Student: The target is the septum site-determining protein MinC from Bacillota, and the site mixes hydrophobic strands with charged side chains. How does an 88-residue minibinder cover the greasy surface without stranding those charges?

Target: MRVPAPAPARRRRLTPSERPALLVRGTVRSGRQIRHNGDVIVLGDVNPGGQVVAAGDVVVMGTLRGMVHAGATGEHTAVVAAFRLAPTQLRIANYLARPPEEPGGHPEYPELALVRDGVVVVRPLGPSVLPDLGPAPLRSNRR

Starting binder: EEFELFLENLKKIFKNGELDEEIIKILKKINKTFKKYVEGLLPEGEDIVPSFKNLEEEDDDPEKFKKNFEEDLEFFKKFLKEKFGIEQ

Here is the predicted structure of the unmutated complex.
């Protein structure tokens, strides 16, 4: 086996999309902050007062009730997913979502947050309970 | 148990055919995140995990996307179970 042509001529720092994801096992409790220069997966909840800051996407396999900041380096295509999405603060890149206080939210279904047309919108990932209303302007106060 | 609920909801959505381009984009990003985590645990020089499909490809076939995504989630669930003993 001869020398492969390794790409080692240059070692650049990986972009956020190229870095391995960080997997956090357990609950991010109040007063704790998770920071990762890439994507973050939380196997657990993020309690109020807990914080997750990721350069890329954030996936919470539980209830997100704390603060989350996806795309923290300015990546506005980053997304946030949670089995229950009830954050105290949700930010994607430099776009801030308002906290929802709607009756009959969707605690039984996962929800996805993304930036569409410069606004953070939430899409439920559930059965046909919510047809394509797309943005959830009713989930936040009047703008 | 959270994985099982996620899979059940996903199956219902796939059966109803309610995926639009925006949801598909988001699901691809989630898949990529899982893939990057698994790849970060592989020995150097290994390619992507054979069970993971390349959902990053621009696959226009929604039914093929649904099947591949579901298979990748099942693989990720099994991967976590073997790696960390997670059953829920």
């Amino acid at each position: 086996m001869r020398v492969p042509a390794p790409a080692p001529a240059r070692r650049r720092r990986l972009t956020p999309s190229e870095r391995p994801a960080l997997l956090v096992r357990g609950t991010v409790r109040s007063g704790r902050q998770i920071r990762h220069n890439g994507d973050v997966i939380v196997l657990g909840d993020v309690n109020p007062g807990g914080q997750v800051v990721a350069a890329g996407d954030v996936v919470v396999m539980g209830t997100l009730r704390g603060m989350v900041h996806a795309g923290a380096t300015g990546e506005h295509t980053a997304v946030v997913a949670a089995f229950r999405l009830a954050p105290t603060q949700l930010r994607i890149a430099n776009y801030l979502a308002r906290p929802p206080e709607e009756p009959g939210g969707h605690p039984e279904y996962p929800e996805l947050a993304l930036v569409r047309d410069g606004v953070v919108v939430v899409r439920p990932l559930g059965p046909s309970v919510l047809p394509d209303l797309g943005p959830a302007p009713l989930r936040s106060n009047r703008r | 148990e959270e994985f099982e609920l996620f899979l059940e909801n996903l199956k219902k959505i796939f059966k109803n055919g309610e995926l639009d381009e925006e949801i598909i984009k988001i699901l691809k990003k989630i898949n990529k995140t899982f893939k990057k985590y698994v790849e970060g645990l592989l020995p150097e020089g290994e390619d992507i995990v054979p069970s993971f499909k390349n959902l990053e490809e621009e696959d226009d076939d929604p039914e093929k996307f649904k099947k591949n995504f579901e298979e990748d989630l099942e693989f990720f669930k099994k991967f976590l179970k073997e790696k960390f003993g997670i059953e829920q």

Tutor: We can compare edits against the baseline, the best design so far. All structures and binding effects here are predictions, not measurements, and may be mistaken.

Student: Where does the Leu5Met/Ile23Gln/Ile26Arg/Phe76Ala binder land relative to the starting baseline?

Tutor: Far below it in predicted binding, with no reliable pose. In helix 2, Ile23 packs against target Arg123 and Leu125, and Ile26 against Val79, Leu112 and Leu114. Polar replacements probably suit this greasy patch poorly, though the edits aren't separable.

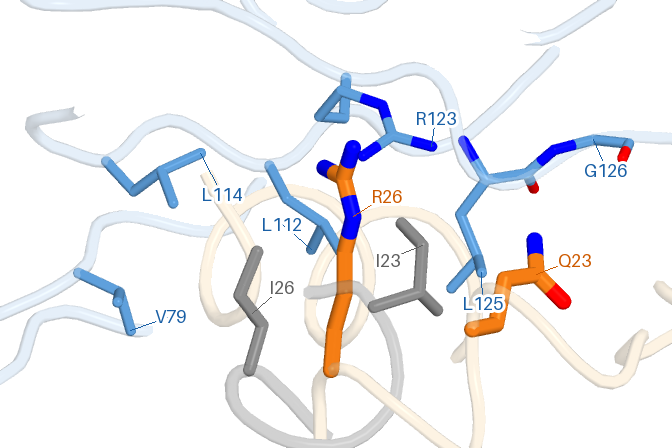
Ile26Arg and Ile23Gln overlaid on the earlier pose near target Val79, Leu112 and Leu125, with old side chains gray, new ones orange and target residues blue. The close-ups each come from a single predicted structure, whose polar contacts are dashed; some don't hold up in repeat predictions, and the text doesn't count them.

Student: Is Glu18Trp/Leu27Phe/Phe34Tyr/Lys36Leu worth synthesizing, going by predicted affinity?

Tutor: No, it is predicted to bind worse, and its placement is uncertain. Leucine cannot keep Lys36's salt bridge to target Asp39, and tyrosine brings a hydroxyl where Phe34 meets target Ile41, Val59 and Met61. Either could contribute.

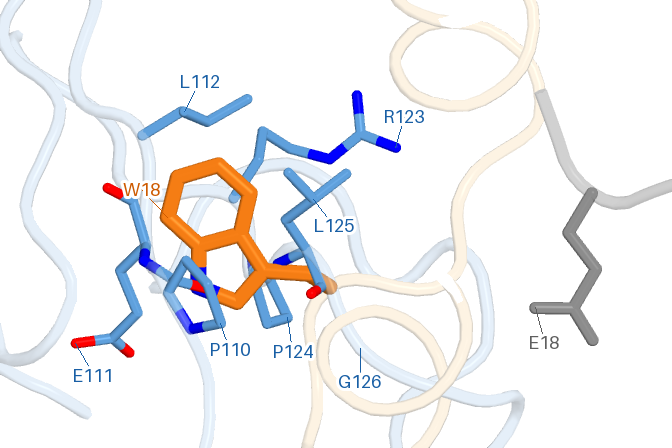
Glu18Trp overlaid on the earlier pose near target Arg123, Pro124 and Leu125.

Student: Does Asn9Met/Glu22Asp/Ile30Val/Phe84Met reduce predicted affinity?

Tutor: Yes, predicted affinity drops sharply, and no convincing pose emerges. Glu22 pairs with target Arg116 and Arg123, which a shorter aspartate may struggle to reach. The other edits alter packing against target Pro110, Val59 and Arg25, so blame is unclear.

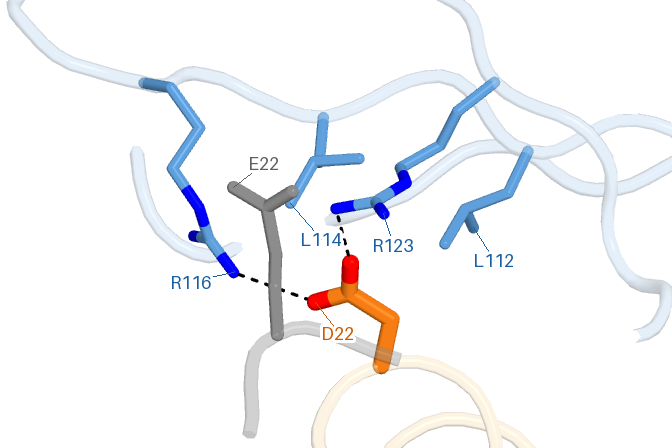
Glu22Asp beside target Leu114, Arg116 and Arg123.

Student: Is modelled binding better after Glu2Arg/Leu27Glu, or not?

Tutor: Not. It's predicted to be much worse, with no dependable pose. Glu2 rests on target Phe83, while Leu27 only grazes target Leu125. Those contacts explain little, though a charge at 27 might disturb the binder's own packing.

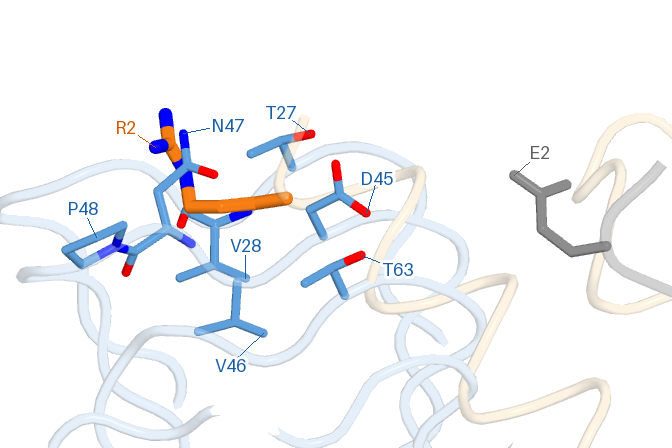
Glu2Arg overlaid on the earlier pose near target Asp45, Asn47 and Thr63.

Student: Should I expect Asn9Gly/Lys66Glu/Asp72Ser/Leu80Ile to boost binding?

Tutor: Yes, a large boost is predicted, and this becomes the baseline. In helix 1, Asn9 packs on target Pro110, whereas glycine only brushes it. Binder Phe6 gains target Val59 and Ala81, so perhaps the helix settles closer. In helix 4, Ile80 touches target Leu43 more lightly than leucine does, and positions 66 and 72 make no lasting contact. No single edit can claim the gain.

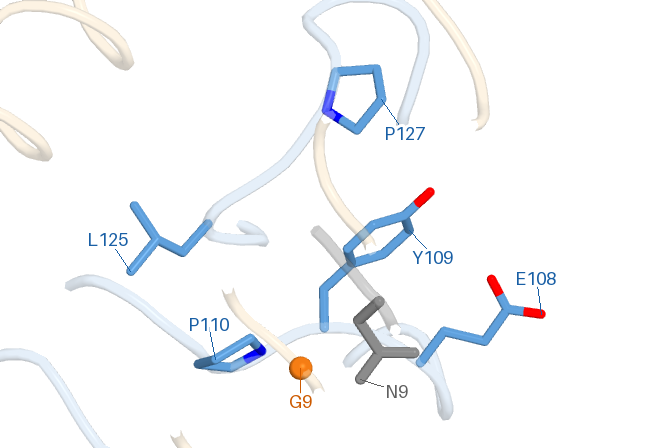
Asn9Gly beside target Glu108, Tyr109 and Pro110.

Student: Where does Gly9Gln land against this baseline?

Tutor: Far below it, by prediction. Glutamine packs against target Tyr109 and Pro110, but binder Phe6 loses target Ala81 and Ala82, and binder Leu10 loses Pro110. The longer side chain seems to prop helix 1 away, a cost that contacts gained elsewhere don't repay.

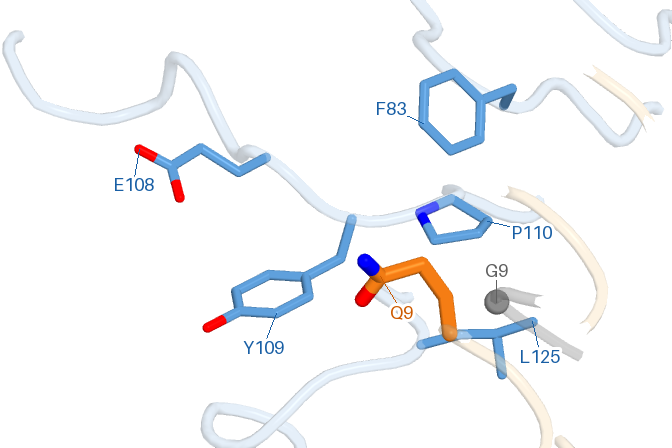
Gly9Gln beside target Glu108, Tyr109 and Pro110.

Student: Is Ile23Ala/Leu27Asn worth making?

Tutor: No, its computed binding is far worse, and the pose is unresolved. Alanine offers little to cover target Arg123 and Leu125 as Ile23 does, and asparagine puts a polar group near that same leucine. Lost hydrophobic packing is a plausible cause.

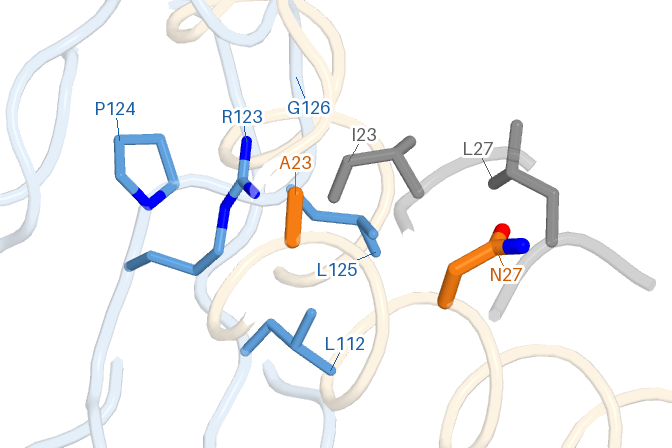
Ile23Ala and Leu27Asn overlaid on the earlier pose near target Arg123 and Leu125.

Student: Does Glu18Asp/Glu22Lys/Phe34Tyr/Phe84Tyr reduce computed affinity?

Tutor: Yes, it is predicted to fall steeply, with no trustworthy pose. Lysine puts a positive charge where Glu22 pairs with target Arg116 and Arg123. Repulsion is my main suspect, but both tyrosines also add hydroxyls to packed rings.

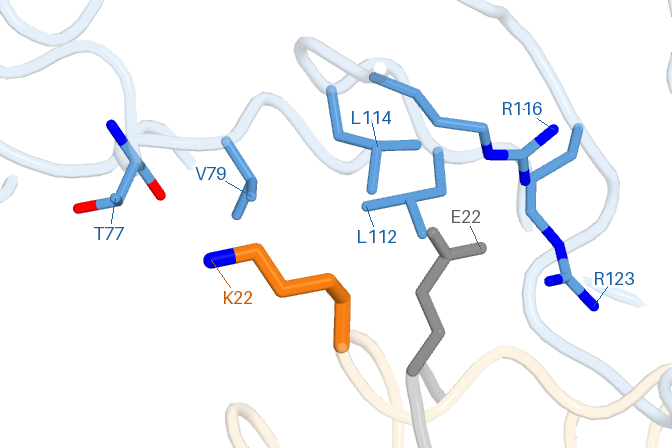
Glu22Lys overlaid on the earlier pose near target Arg116 and Arg123.

Student: Is predicted binding better after Phe6Tyr/Ile26Trp?

Tutor: No, it's much worse in the model, which cannot place the binder reliably. Phe6 nestles among target Val59, Met61, Ala81, Ala82, Phe83 and Pro110, where a hydroxyl may find no partner. Tryptophan may also crowd target Val79, Leu112 and Leu125, which Ile26 contacts.

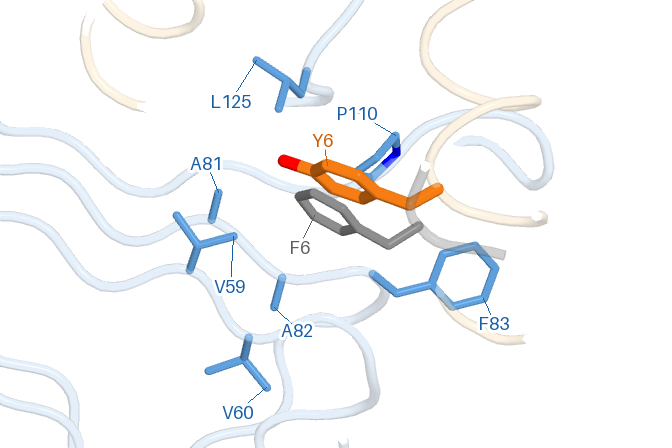
Phe6Tyr overlaid on the earlier pose near target Val59, Ala81, Phe83 and Pro110.

Student: Should I expect a boost from Leu7Asp/Phe84Gln?

Tutor: No, expect a decline. Phe84 packs against target Leu23, Arg25 and Leu43; glutamine hydrogen-bonds to the arginine but gives up both leucines. Asp7 loses a light touch on target Met61, and binder Phe6 loses part of its pocket. Polar contact apparently doesn't replace that packing.

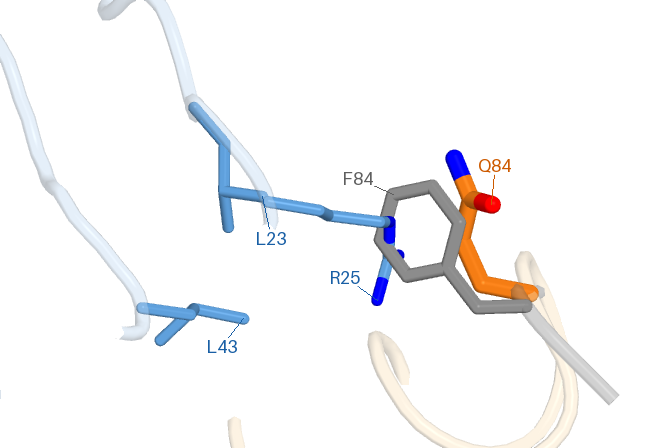
Phe84Gln beside target Leu23, Arg25 and Leu43.

Student: Where does Asn16Asp land?

Tutor: Above the baseline in predicted binding, so it takes over. This loop residue keeps its hydrogen bond to target Tyr109 and now packs against it too. The new charge sits near target Glu108, normally unfavorable, but binder Lys12 gains a salt bridge to that glutamate, which may compensate.

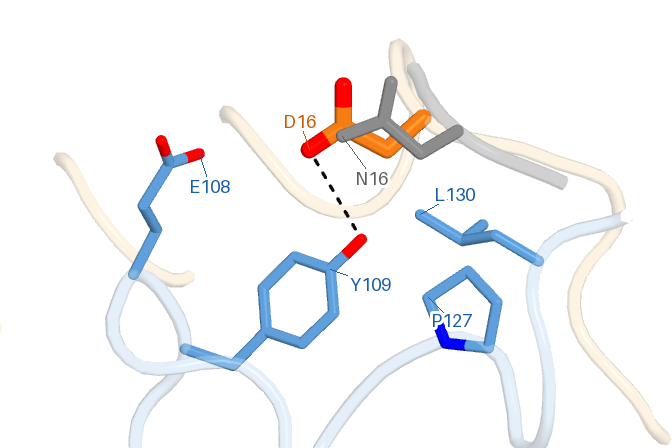
Asn16Asp beside target Glu108 and Tyr109.

Student: Is Ile30Leu/Phe34Trp worth synthesizing?

Tutor: No, it's expected to bind far worse, without a settled pose. Ile30 only skims target Val59, Ala81 and Leu125, while Phe34 lies against target Ile41 and Met61. Both replacements are hydrophobic, so shape or bulk is the likelier problem.

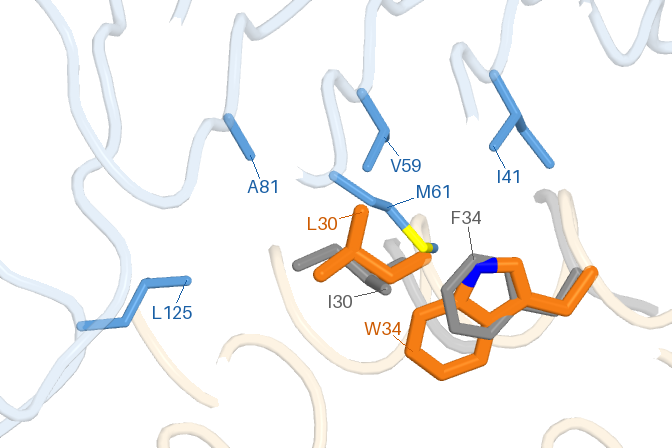
Phe34Trp and Ile30Leu beside target Ile41, Val59 and Met61.

Student: Does Leu7Val reduce the expected affinity?

Tutor: Yes, modelled affinity decreases. Leucine just reaches target Met61, whereas valine makes no consistent contact, and binder Lys36 loses target Pro20. Such small changes explain it only partly; valine's poorer fit in helices might matter.

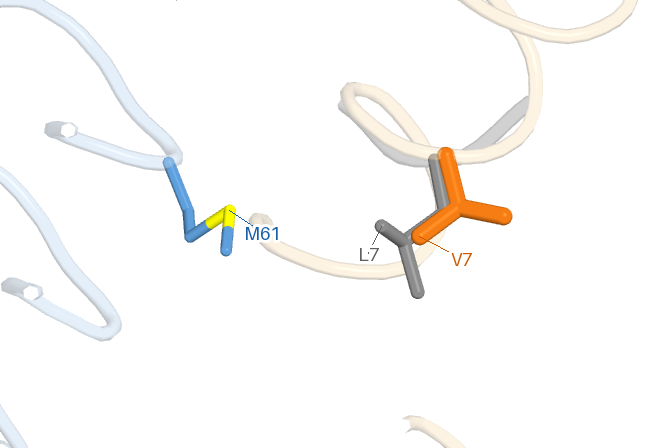
Leu7Val beside target Met61.

Student: Is computed binding better after Asp16Asn/Ile23Glu, or not?

Tutor: Not. The prediction is far worse, with no credible pose. Reverting position 16 undoes a gain, but designs with Asn16 can still dock, which points toward Glu23. Despite nearby target Arg123, a carboxylate probably cannot replace isoleucine against target Leu125.

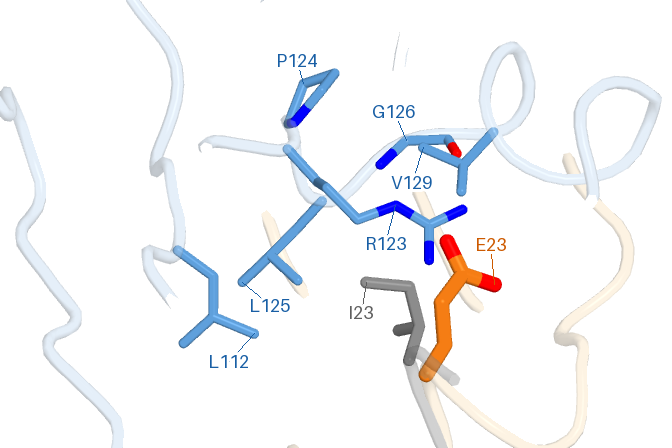
Ile23Glu beside target Arg123 and Leu125.

Student: Should I expect Asp16Ile/Asp20Tyr to boost binding?

Tutor: No, expect a steep decline and an uncertain pose. Asp16 hydrogen-bonds to target Tyr109, while Asp20 pairs with target Arg123 and hydrogen-bonds to Ser128. Removing both carboxylates likely strips this loop of its polar anchors.

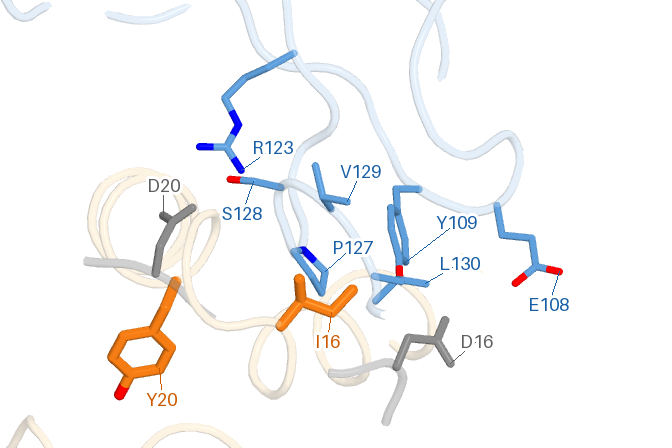
Asp16Ile and Asp20Tyr overlaid on the earlier pose near target Tyr109, Arg123 and Ser128.

Student: Where does Leu5Pro/Ile26Val land?

Tutor: Above the baseline in predicted binding, so both edits stay. Proline keeps leucine's contact with target Phe83, and valine keeps target Val79, Leu112 and Leu125. Binder Leu7 now packs on target Met61, while binder Ile80 leaves target Leu43. These shifts don't clearly explain the gain or assign it to either edit.

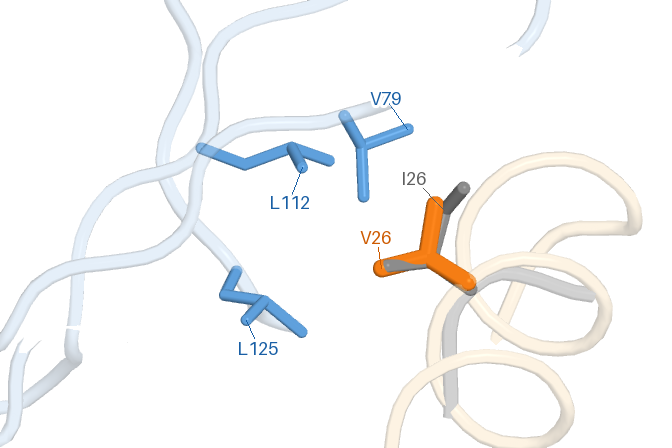
Ile26Val beside target Val79, Leu112 and Leu125.

Student: Which design is best overall?

Tutor: That last one, carrying Leu5Pro/Asn9Gly/Asn16Asp/Ile26Val/Lys66Glu/Asp72Ser/Leu80Ile. It is predicted to bind far better than the start, with a confidently modelled interface.

Final binder: EEFEPFLEGLKKIFKDGELDEEIIKVLKKINKTFKKYVEGLLPEGEDIVPSFKNLEEEDDDPEKFEKNFEESLEFFKKFIKEKFGIEQ

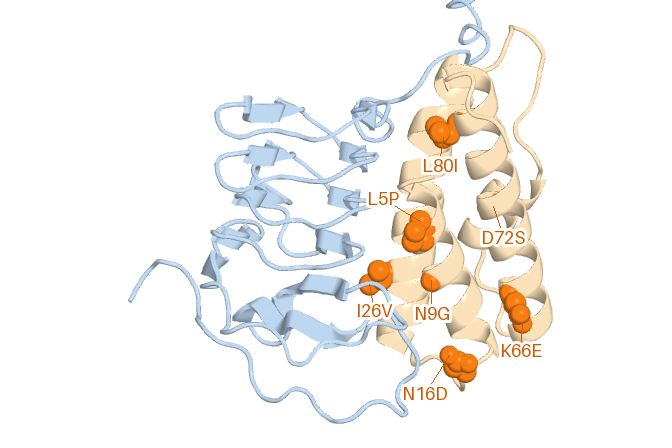
The final complex, with the target pale blue, the binder pale orange and side chains that differ from the start as orange spheres.

Student: So what does this target want?

Tutor: The predictions favor hydrophobic cover across its strands: binder Phe6 in the pocket around target Ala81, Phe34 on Ile41 and Met61, and Phe84 on Leu23 and Leu43. They favor aliphatic binder residues at 23 and 26 against target Leu125, leucine at 7, and glycine at 9, facing target Pro110.

Around that core, they favor complementary polar groups: binder Asp20 and Glu22 for the target's arginines 123 and 116, Asp16 for Tyr109, and lysines 12, 29 and 36 for Glu108, Asp57 and Asp39, respectively.

They argue against a long side chain at binder position 9, polar groups in the hydrophobic patches, larger rings at 6 or 34, and losing the acids at 20 or 22. Most of those warnings rest on combined edits, so they are less certain for any one position.